The target was a DUF2799 domain-containing protein from Pasteurellaceae.

Target sequence: MKIRFLFLIPSILLLTSCSGWFQPLPPYYHWRLHNADALFPESDPDVLTKYVDRRKKDMTDCGIIDWAAGESDNPEVNLCLEKKGWYLEGGPVCENTLMWDRPPCIQWRKKHSKPDAKPWQ

Starting nanobody, numbered sequentially along the chain: EVQLVESGGGVVQPGRSLRLSCAASGFTIRNYRMSWVRQAPGKGLEWIGDINSGGTISYNPSLKSLVTISRDDSTNTLYLQMNSLRAEDTAIYYCAKSDGDNRFLNDLWGKGTLVTVSS

Folding the sequences together gives this model.
Amino acid sequence: MKIRFLFLIPSILLLTSCSGWFQPLPPYYHWRLHNADALFPESDPDVLTKYVDRRKKDMTDCGIIDWAAGESDNPEVNLCLEKKGWYLEGGPVCENTLMWDRPPCIQWRKKHSKPDAKPWQ
Amino acid sequence: EVQLVESGGGVVQPGRSLRLSCAASGFTIRNYRMSWVRQAPGKGLEWIGDINSGGTISYNPSLKSLVTISRDDSTNTLYLQMNSLRAEDTAIYYCAKSDGDNRFLNDLWGKGTLVTVSS
Repeated sequence: MKIRFLFLIPSILLLTSCSGWFQPLPPYYHWRLHNADALFPESDPDVLTKYVDRRKKDMTDCGIIDWAAGESDNPEVNLCLEKKGWYLEGGPVCENTLMWDRPPCIQWRKKHSKPDAKPWQ
Repeated sequence: EVQLVESGGGVVQPGRSLRLSCAASGFTIRNYRMSWVRQAPGKGLEWIGDINSGGTISYNPSLKSLVTISRDDSTNTLYLQMNSLRAEDTAIYYCAKSDGDNRFLNDLWGKGTLVTVSS
């Protein structure tokens, strides 16, 4: 989508995403759990219930009301999930383009990001 | 936005059939494992079945004779056909997405649609 989207609008439609006239689609947050296959092996007959219970609890504890979608525009909520062992496919949440300049993420990046880190989408 | 929206639930009489739909937006369901899962009142989650990216369908053996999963790529919609419904089929029915090898580690869920089987 991103590559195809950028390829399909090589001209005027990329006037400025910063002005709000064209807003990129929200990132699809694929929250995954570190070591999930070891923690929730397919051989466990209760695996589905256990995994969903962990997801519900962690997301609720971090302030996500809709655990099914698992999305949040709040950097502190997203950082809370990372502390609980969740991660996004694209990289650290505070290096995502939507979070990059949020005050909690500016502080996070000073401590954790490499000097040459760039925003991911 | 990326989401799954289930529909087709409601109150049905025992013995009747019902088809549930799961409309996906923001991604192409053919590229992922898509699952149906249900939760009866006071019970844990029960996996009904799934369809993988290659089109292979798998079912919970205890439900296999009662359900059929299908996918319409042109409308980006997953379906669950349920037949000969009984009171114990009363549940919230969810569709879910996985893109990993473990079929139970779903990273996107719908909010569910309620099916009540009652006379």

All structures and binding effects described here were predicted by computation, and none was measured in a laboratory.

The first candidate, Gly26Leu/Asp99Ser, was expected to enhance affinity, and both edits were kept. In CDR3, Asp99 had formed a salt bridge with target Arg32 but also sat near the like charge of target Glu89. Serine still rested against that arginine, while Leu26 in CDR1 brushed target Leu25 and Pro26. Relief of charge repulsion may have helped, though neither edit was tested alone.

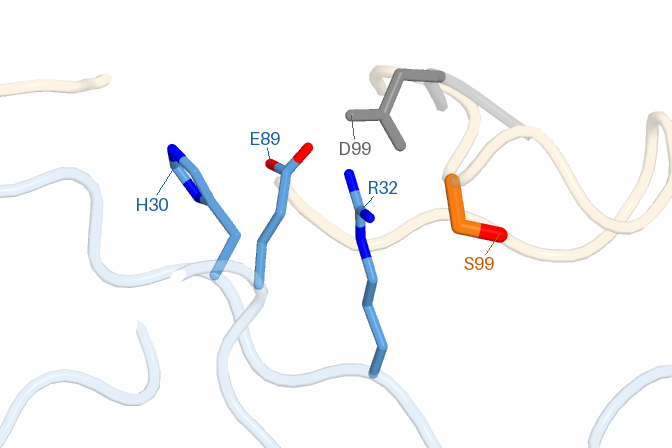
Asp99Ser near target His30, Arg32 and Glu89, with the old side chain gray, the new one orange and target residues blue. The close-ups each come from a single predicted structure, whose polar contacts are dashed; some don't hold up in repeat predictions, and the text doesn't count them.

Arg103Tyr/Asn106Lys was expected to reduce affinity sharply. The original CDR3 residues had made backbone hydrogen bonds to target Glu42 and Tyr51, respectively. The variant could not be placed reliably on the target, so the fate of those bonds was unknown.

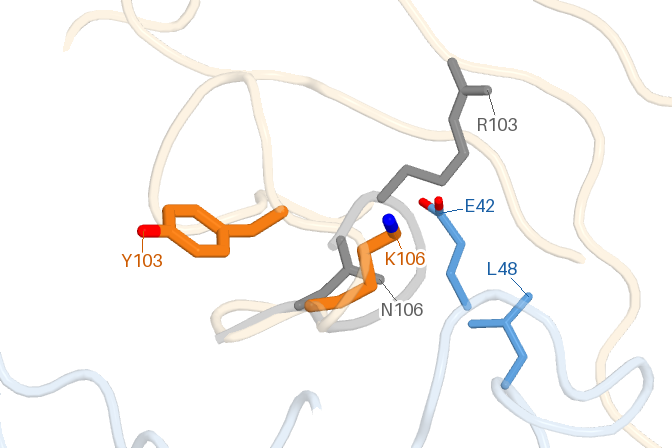
Arg103Tyr/Asn106Lys overlaid on the earlier pose, beside target Glu42 and Leu48.

With Asp107Leu/Leu108His, a large drop in affinity was predicted. Both original residues had leaned on target His30, and Asp107 had a salt bridge to target Arg32. No dependable pose emerged, but leucine could not have preserved that charge pairing.

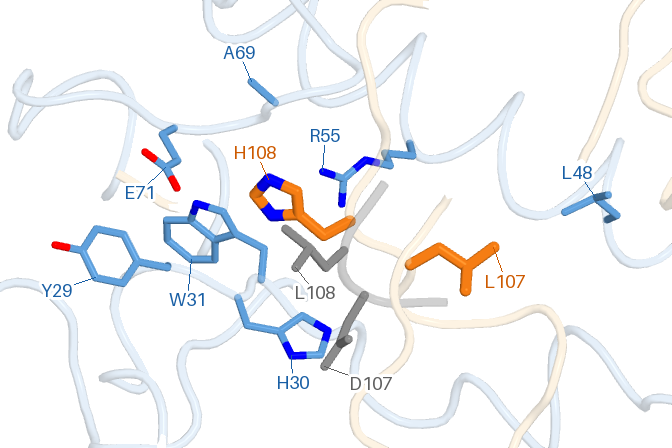
Asp107Leu/Leu108His among target Tyr29, His30, Arg55 and Ala69.

Asn102Ile was expected to reduce affinity. The CDR3 asparagine had hydrogen-bonded to target Asp37 and the backbone of target Phe40, whereas isoleucine only grazed target Asp37 and Glu42. A hydrophobic side chain probably suited this acidic patch poorly, although contacts also shifted elsewhere along the loop.

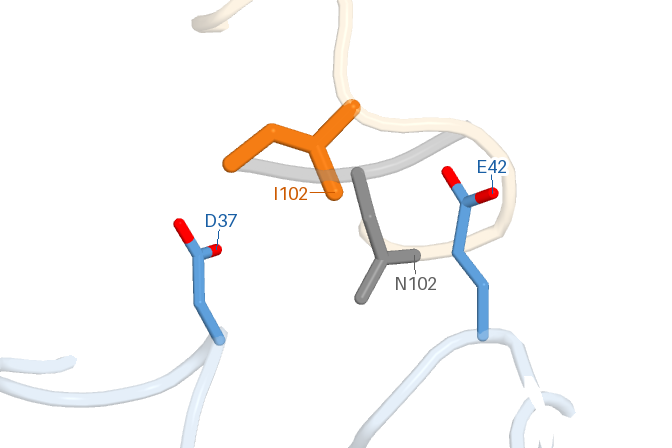
Asn102Ile beside target Asp37 and Glu42, with the old binder overlaid on the new pose.

For Asp101Arg/Phe104Asn, expected affinity fell steeply. Asp101 had only skimmed target Ala36 and Asp37, while Phe104 had packed against target Glu42 and Val47. Losing the aromatic ring was a plausible cause, but paired edits and an uncertain pose left that open.

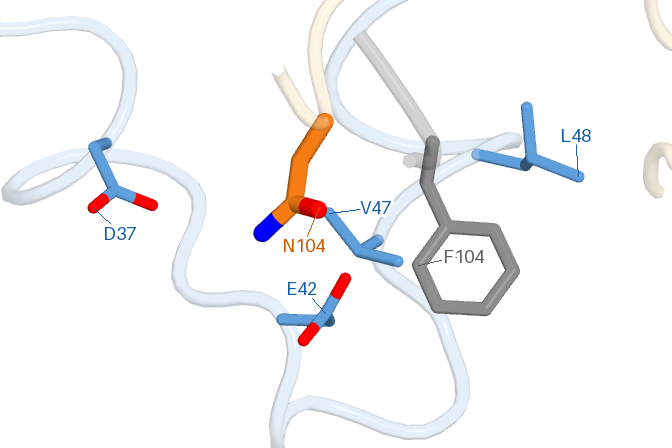
Phe104Asn overlaid on the earlier pose, near target Glu42, Val47 and Leu48.

Asn102Leu/Asp107Gly was expected to reduce affinity greatly. It removed the side chains that had paired with target Asp37 and Arg32, and glycine may also have loosened CDR3. The modelled complex was too uncertain to show new contacts.

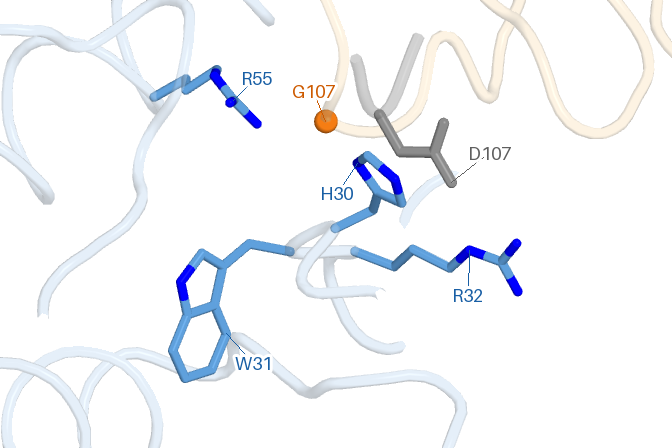
Asp107Gly overlaid on the earlier pose, near target His30, Arg32 and Arg55.

The next candidate, Leu105Met/Asn106Phe/Asp107Met, had far lower predicted affinity. Leu105 had sat against target Ala36 and Tyr51, and its two neighbors had supplied a backbone hydrogen bond and a salt bridge. An entirely hydrophobic stretch may have been a poor match here, but there was no trustworthy pose to check.

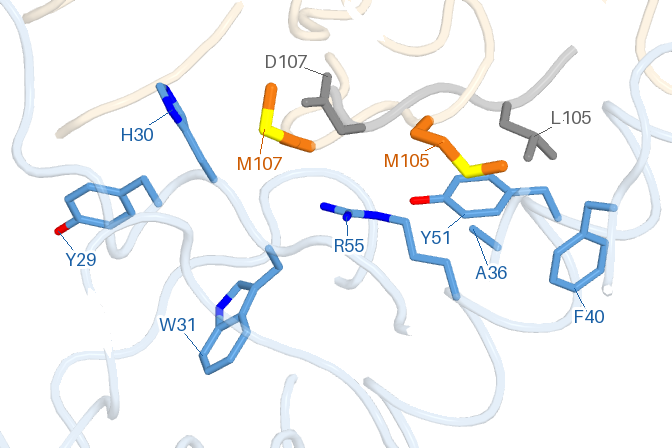
Leu105Met/Asp107Met with target His30, Ala36, Phe40, Tyr51 and Arg55.

Asn102Lys was expected to reduce affinity. Lysine gained a salt bridge to target Asp37 but gave up asparagine's hydrogen bonds and its packing against target Glu42. Binder Asn106 also lost its backbone bond to target Tyr51. A complementary charge apparently did not repay those losses.

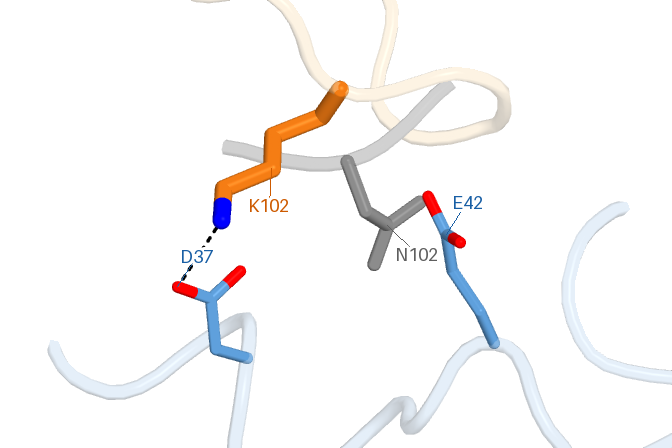
Asn102Lys beside target Asp37 and Glu42, with the old binder overlaid on the new pose.

Phe104Trp/Leu105Trp/Asp107Glu brought a large predicted loss of affinity. It enlarged three side chains that already met the target, at its Val47, Tyr51 and Arg32 among others. Crowding was possible, though the variant had no reliable placement to confirm it.

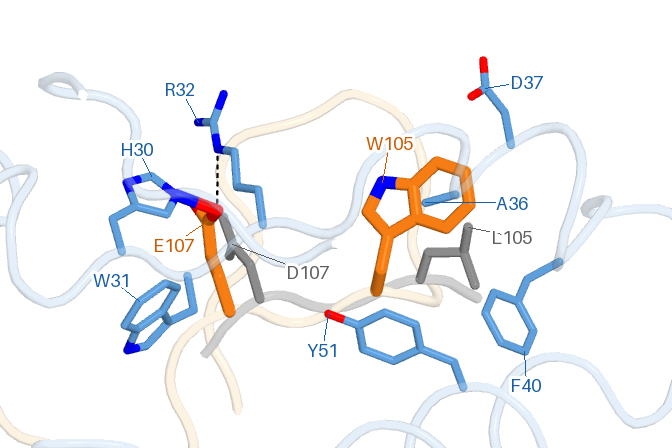
Leu105Trp/Asp107Glu among target His30, Arg32, Ala36, Phe40 and Tyr51.

Leu105Phe was expected to enhance affinity, and it joined Gly26Leu/Asp99Ser in the best design so far. Phenylalanine kept leucine's contacts with target Ala36 and Tyr51 and also reached target Asp37 and Phe40, suggesting that the ring filled this partly aromatic site better. Binder Asp107 and Trp109 gained backbone hydrogen bonds to target Arg55 and Ala68. Binder Asn102 traded its bond to target Phe40 for one to target Glu42, which lost its bond to binder Arg103.

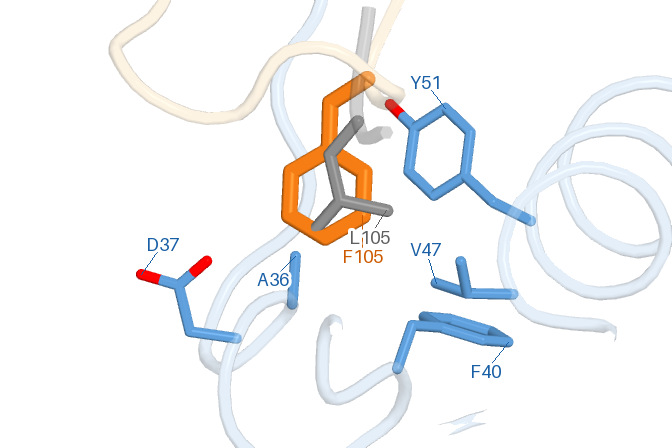
Leu105Phe with target Ala36, Asp37, Phe40, Val47 and Tyr51.

Phe104Leu was expected to reduce affinity severely. The ring had lain across target Glu42, Val47 and Leu48, and with leucine no convincing complex was obtained. This single edit suggested that hydrophobicity was not enough, and that the ring's size or flat shape mattered.

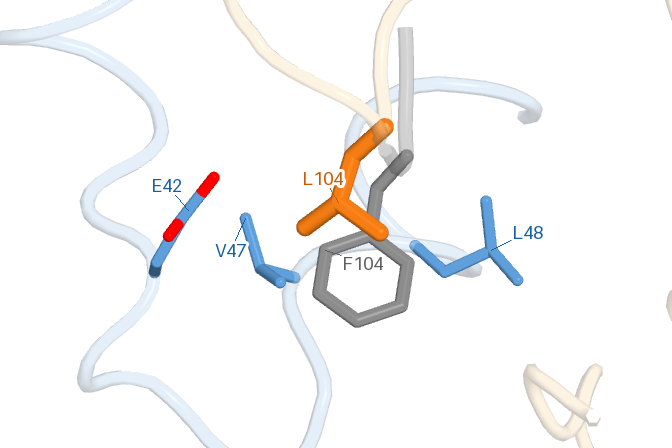
Phe104Leu beside target Glu42, Val47 and Leu48.

After Leu26His/Arg103Asn, predicted affinity was much lower. Leu26 and Arg103 had made only glancing contact with target Gln23 and Glu42, respectively, and the new pose was uncertain. The contacts did not explain so large a loss.

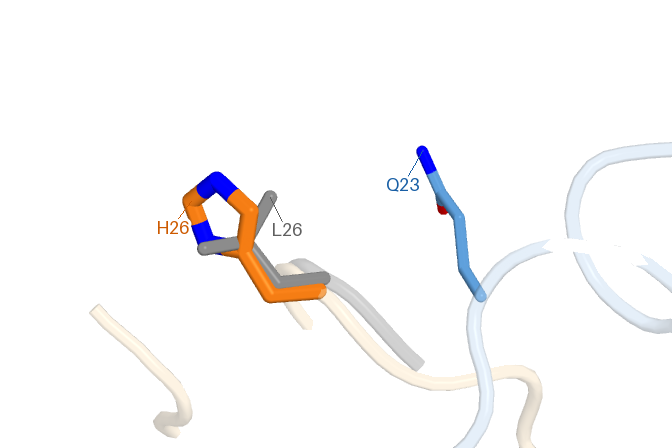
Leu26His overlaid on the earlier pose, beside target Gln23.

Asn31Asp/Ser99Asn/Asn102Ser was expected to enhance affinity, and all three edits were carried forward. Asp31 in CDR1 picked up light contact with target Phe22 and Pro24. Asn99 retained serine's backbone hydrogen bond to target Arg32 and added packing against it. Ser102 let go of target Glu42 and had no steady partner, so contact from that position appeared dispensable in this combination. No single edit could be credited.

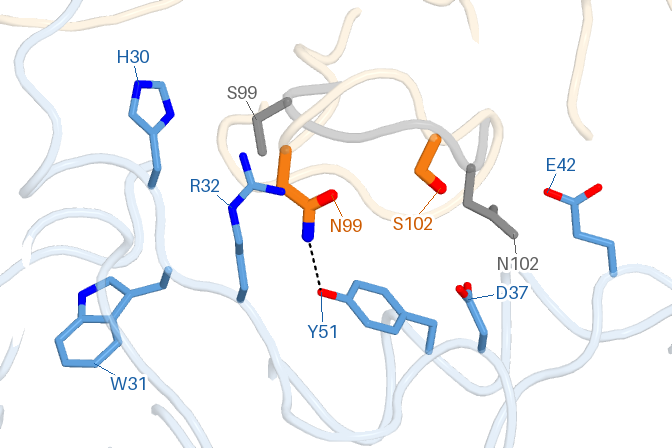
Ser99Asn/Asn102Ser near target His30, Arg32, Asp37 and Glu42.

Leu26Ser/Thr28Leu/Asn106Phe fell far below the best design so far in expected affinity. Thr28 in CDR1 had hydrogen-bonded to the backbone of target Trp21 and Phe22, while leucine, lacking a hydroxyl, merely brushed the latter. Ser26 stayed peripheral. Phe106 settled against target Leu48, but binder Phe104 and Trp109 lost their hold on it. Either the missing bonds or competition for that leucine could have contributed.

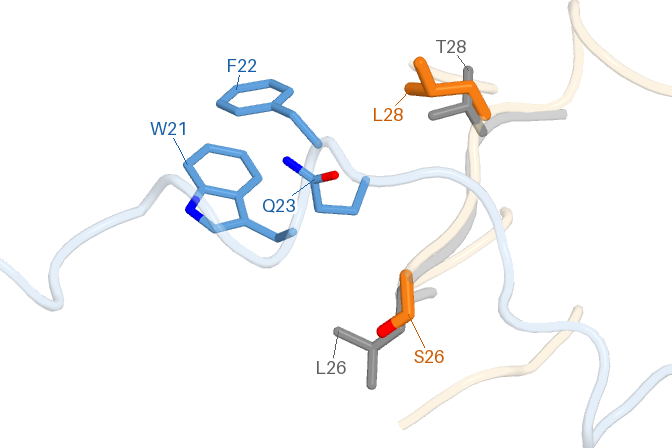
Leu26Ser/Thr28Leu beside target Trp21, Phe22 and Gln23.

The reversion Phe105Leu was expected to reduce affinity substantially. Leucine still met target Ala36 and Tyr51 but no longer reached target Asp37 or Phe40, and binder Leu108 lost its packing on target Ala69. A new hydrogen bond from binder Asn99 to target Arg32 did not compensate, which strengthened the case for the ring.

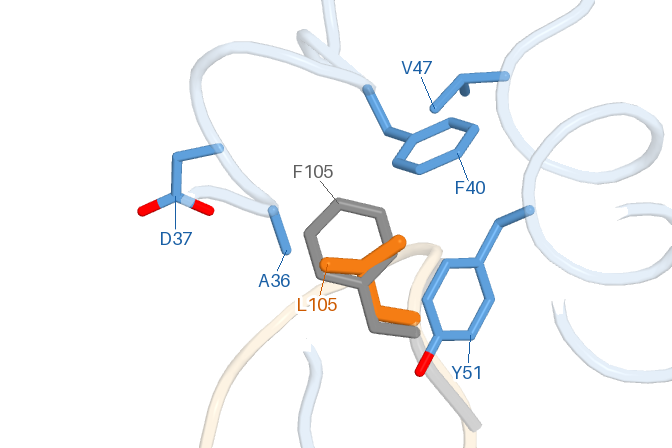
Phe105Leu with target Ala36, Asp37, Phe40, Val47 and Tyr51.

Gly100Trp lowered predicted affinity. Tryptophan packed against target Arg32, which glycine had hardly reached, and binder Asn99 gained contact with target His30. These gains did not account for the result, though CDR3 may have needed glycine's backbone freedom.

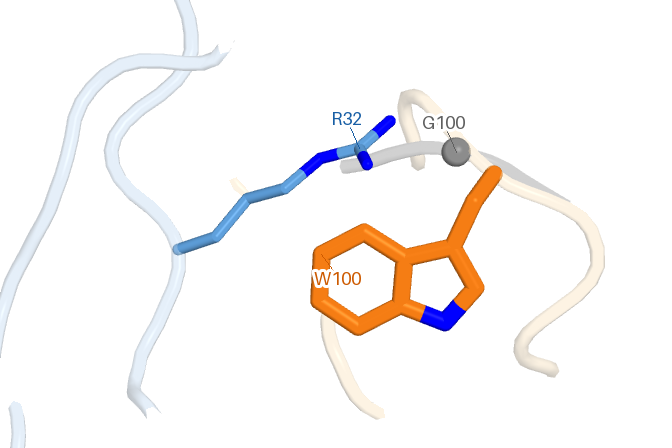
Gly100Trp beside target Arg32.

Lys97Pro was expected to reduce affinity by a wide margin. Lysine, at the base of CDR3, had rested on target Leu25. Proline lacks both its reach and a backbone NH, and may have distorted the loop, but the variant's placement was unresolved.

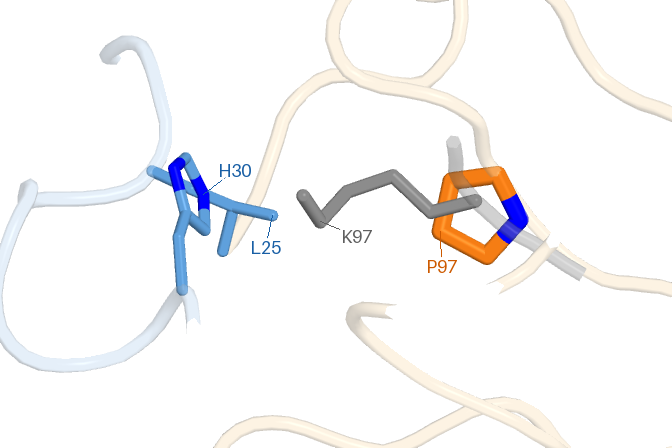
Lys97Pro near target Leu25 and His30.

For Leu26Tyr/Phe105Pro, a steep loss of affinity was predicted. Leu26 had only skimmed target Gln23, whereas Phe105 had engaged target Ala36, Asp37, Phe40 and Tyr51. Replacing that ring seemed the likelier cause, although no credible pose was available and the edits were not separated.

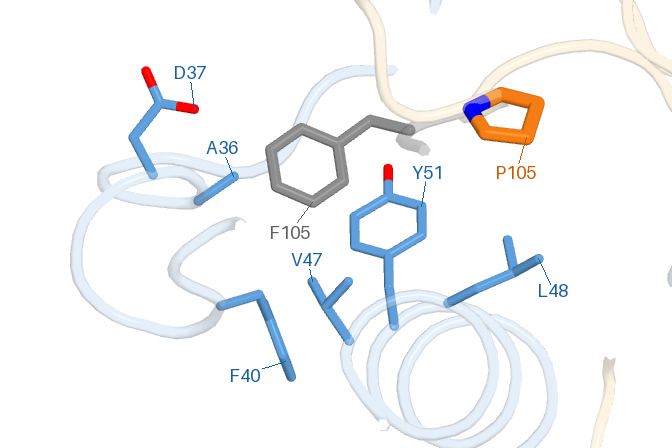
Phe105Pro overlaid on the earlier pose, among target Ala36, Asp37, Phe40 and Tyr51.

Asp107Thr was expected to reduce affinity drastically. Aspartate had packed against target His30 and made a backbone hydrogen bond to target Arg55, while the threonine variant could not be positioned with confidence. Losing a negative charge near the target's arginines, or branching close to the backbone, may have been responsible.

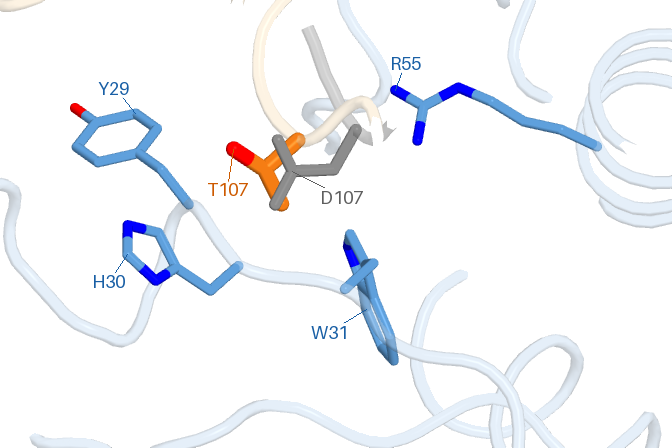
Asp107Thr with target Tyr29, His30, Trp31 and Arg55.

The best design overall carried Gly26Leu/Asn31Asp/Asp99Asn/Asn102Ser/Leu105Phe. Its predicted affinity was far better than that of the starting nanobody, and its interface was modelled with moderate confidence.

Final sequence: EVQLVESGGGVVQPGRSLRLSCAASLFTIRDYRMSWVRQAPGKGLEWIGDINSGGTISYNPSLKSLVTISRDDSTNTLYLQMNSLRAEDTAIYYCAKSNGDSRFFNDLWGKGTLVTVSS

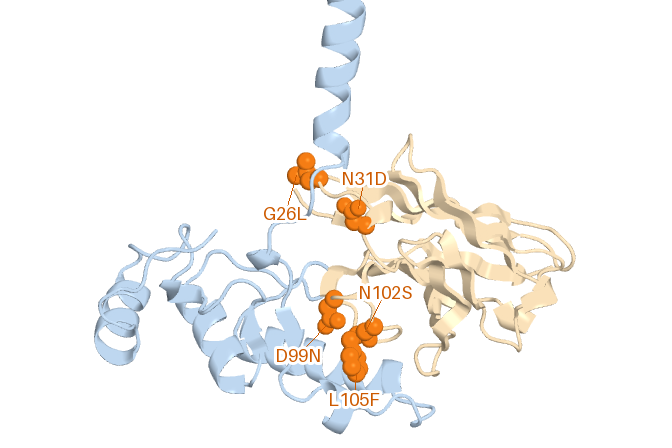
The whole final complex, with the target pale blue, the binder pale orange and side chains that differ from the start as orange spheres.

For this target, the predictions favored two phenylalanines in CDR3: Phe104 against target Glu42, Val47 and Leu48, and Phe105 against target Ala36, Asp37, Phe40 and Tyr51. Leucine was a much poorer choice at either. They also favored keeping Lys97 on target Leu25, glycine at binder position 100, and Asp107 beside target His30 and Arg55. Neutral polar residues appeared to suit binder positions 99 and 102, though those gains came only in combinations.

Binder Thr28 and Tyr32 hydrogen-bonded to the target backbone from CDR1. The unedited framework covered target Leu48 with hydrophobic Val37, Leu45 and Trp109, and its Lys111 paired with target Asp66. The predictions argued against isoleucine or lysine at binder position 102, tryptophan at 100, the prolines tried in CDR3, and every candidate that replaced Asp107 or changed several residues from 103 to 108 at once.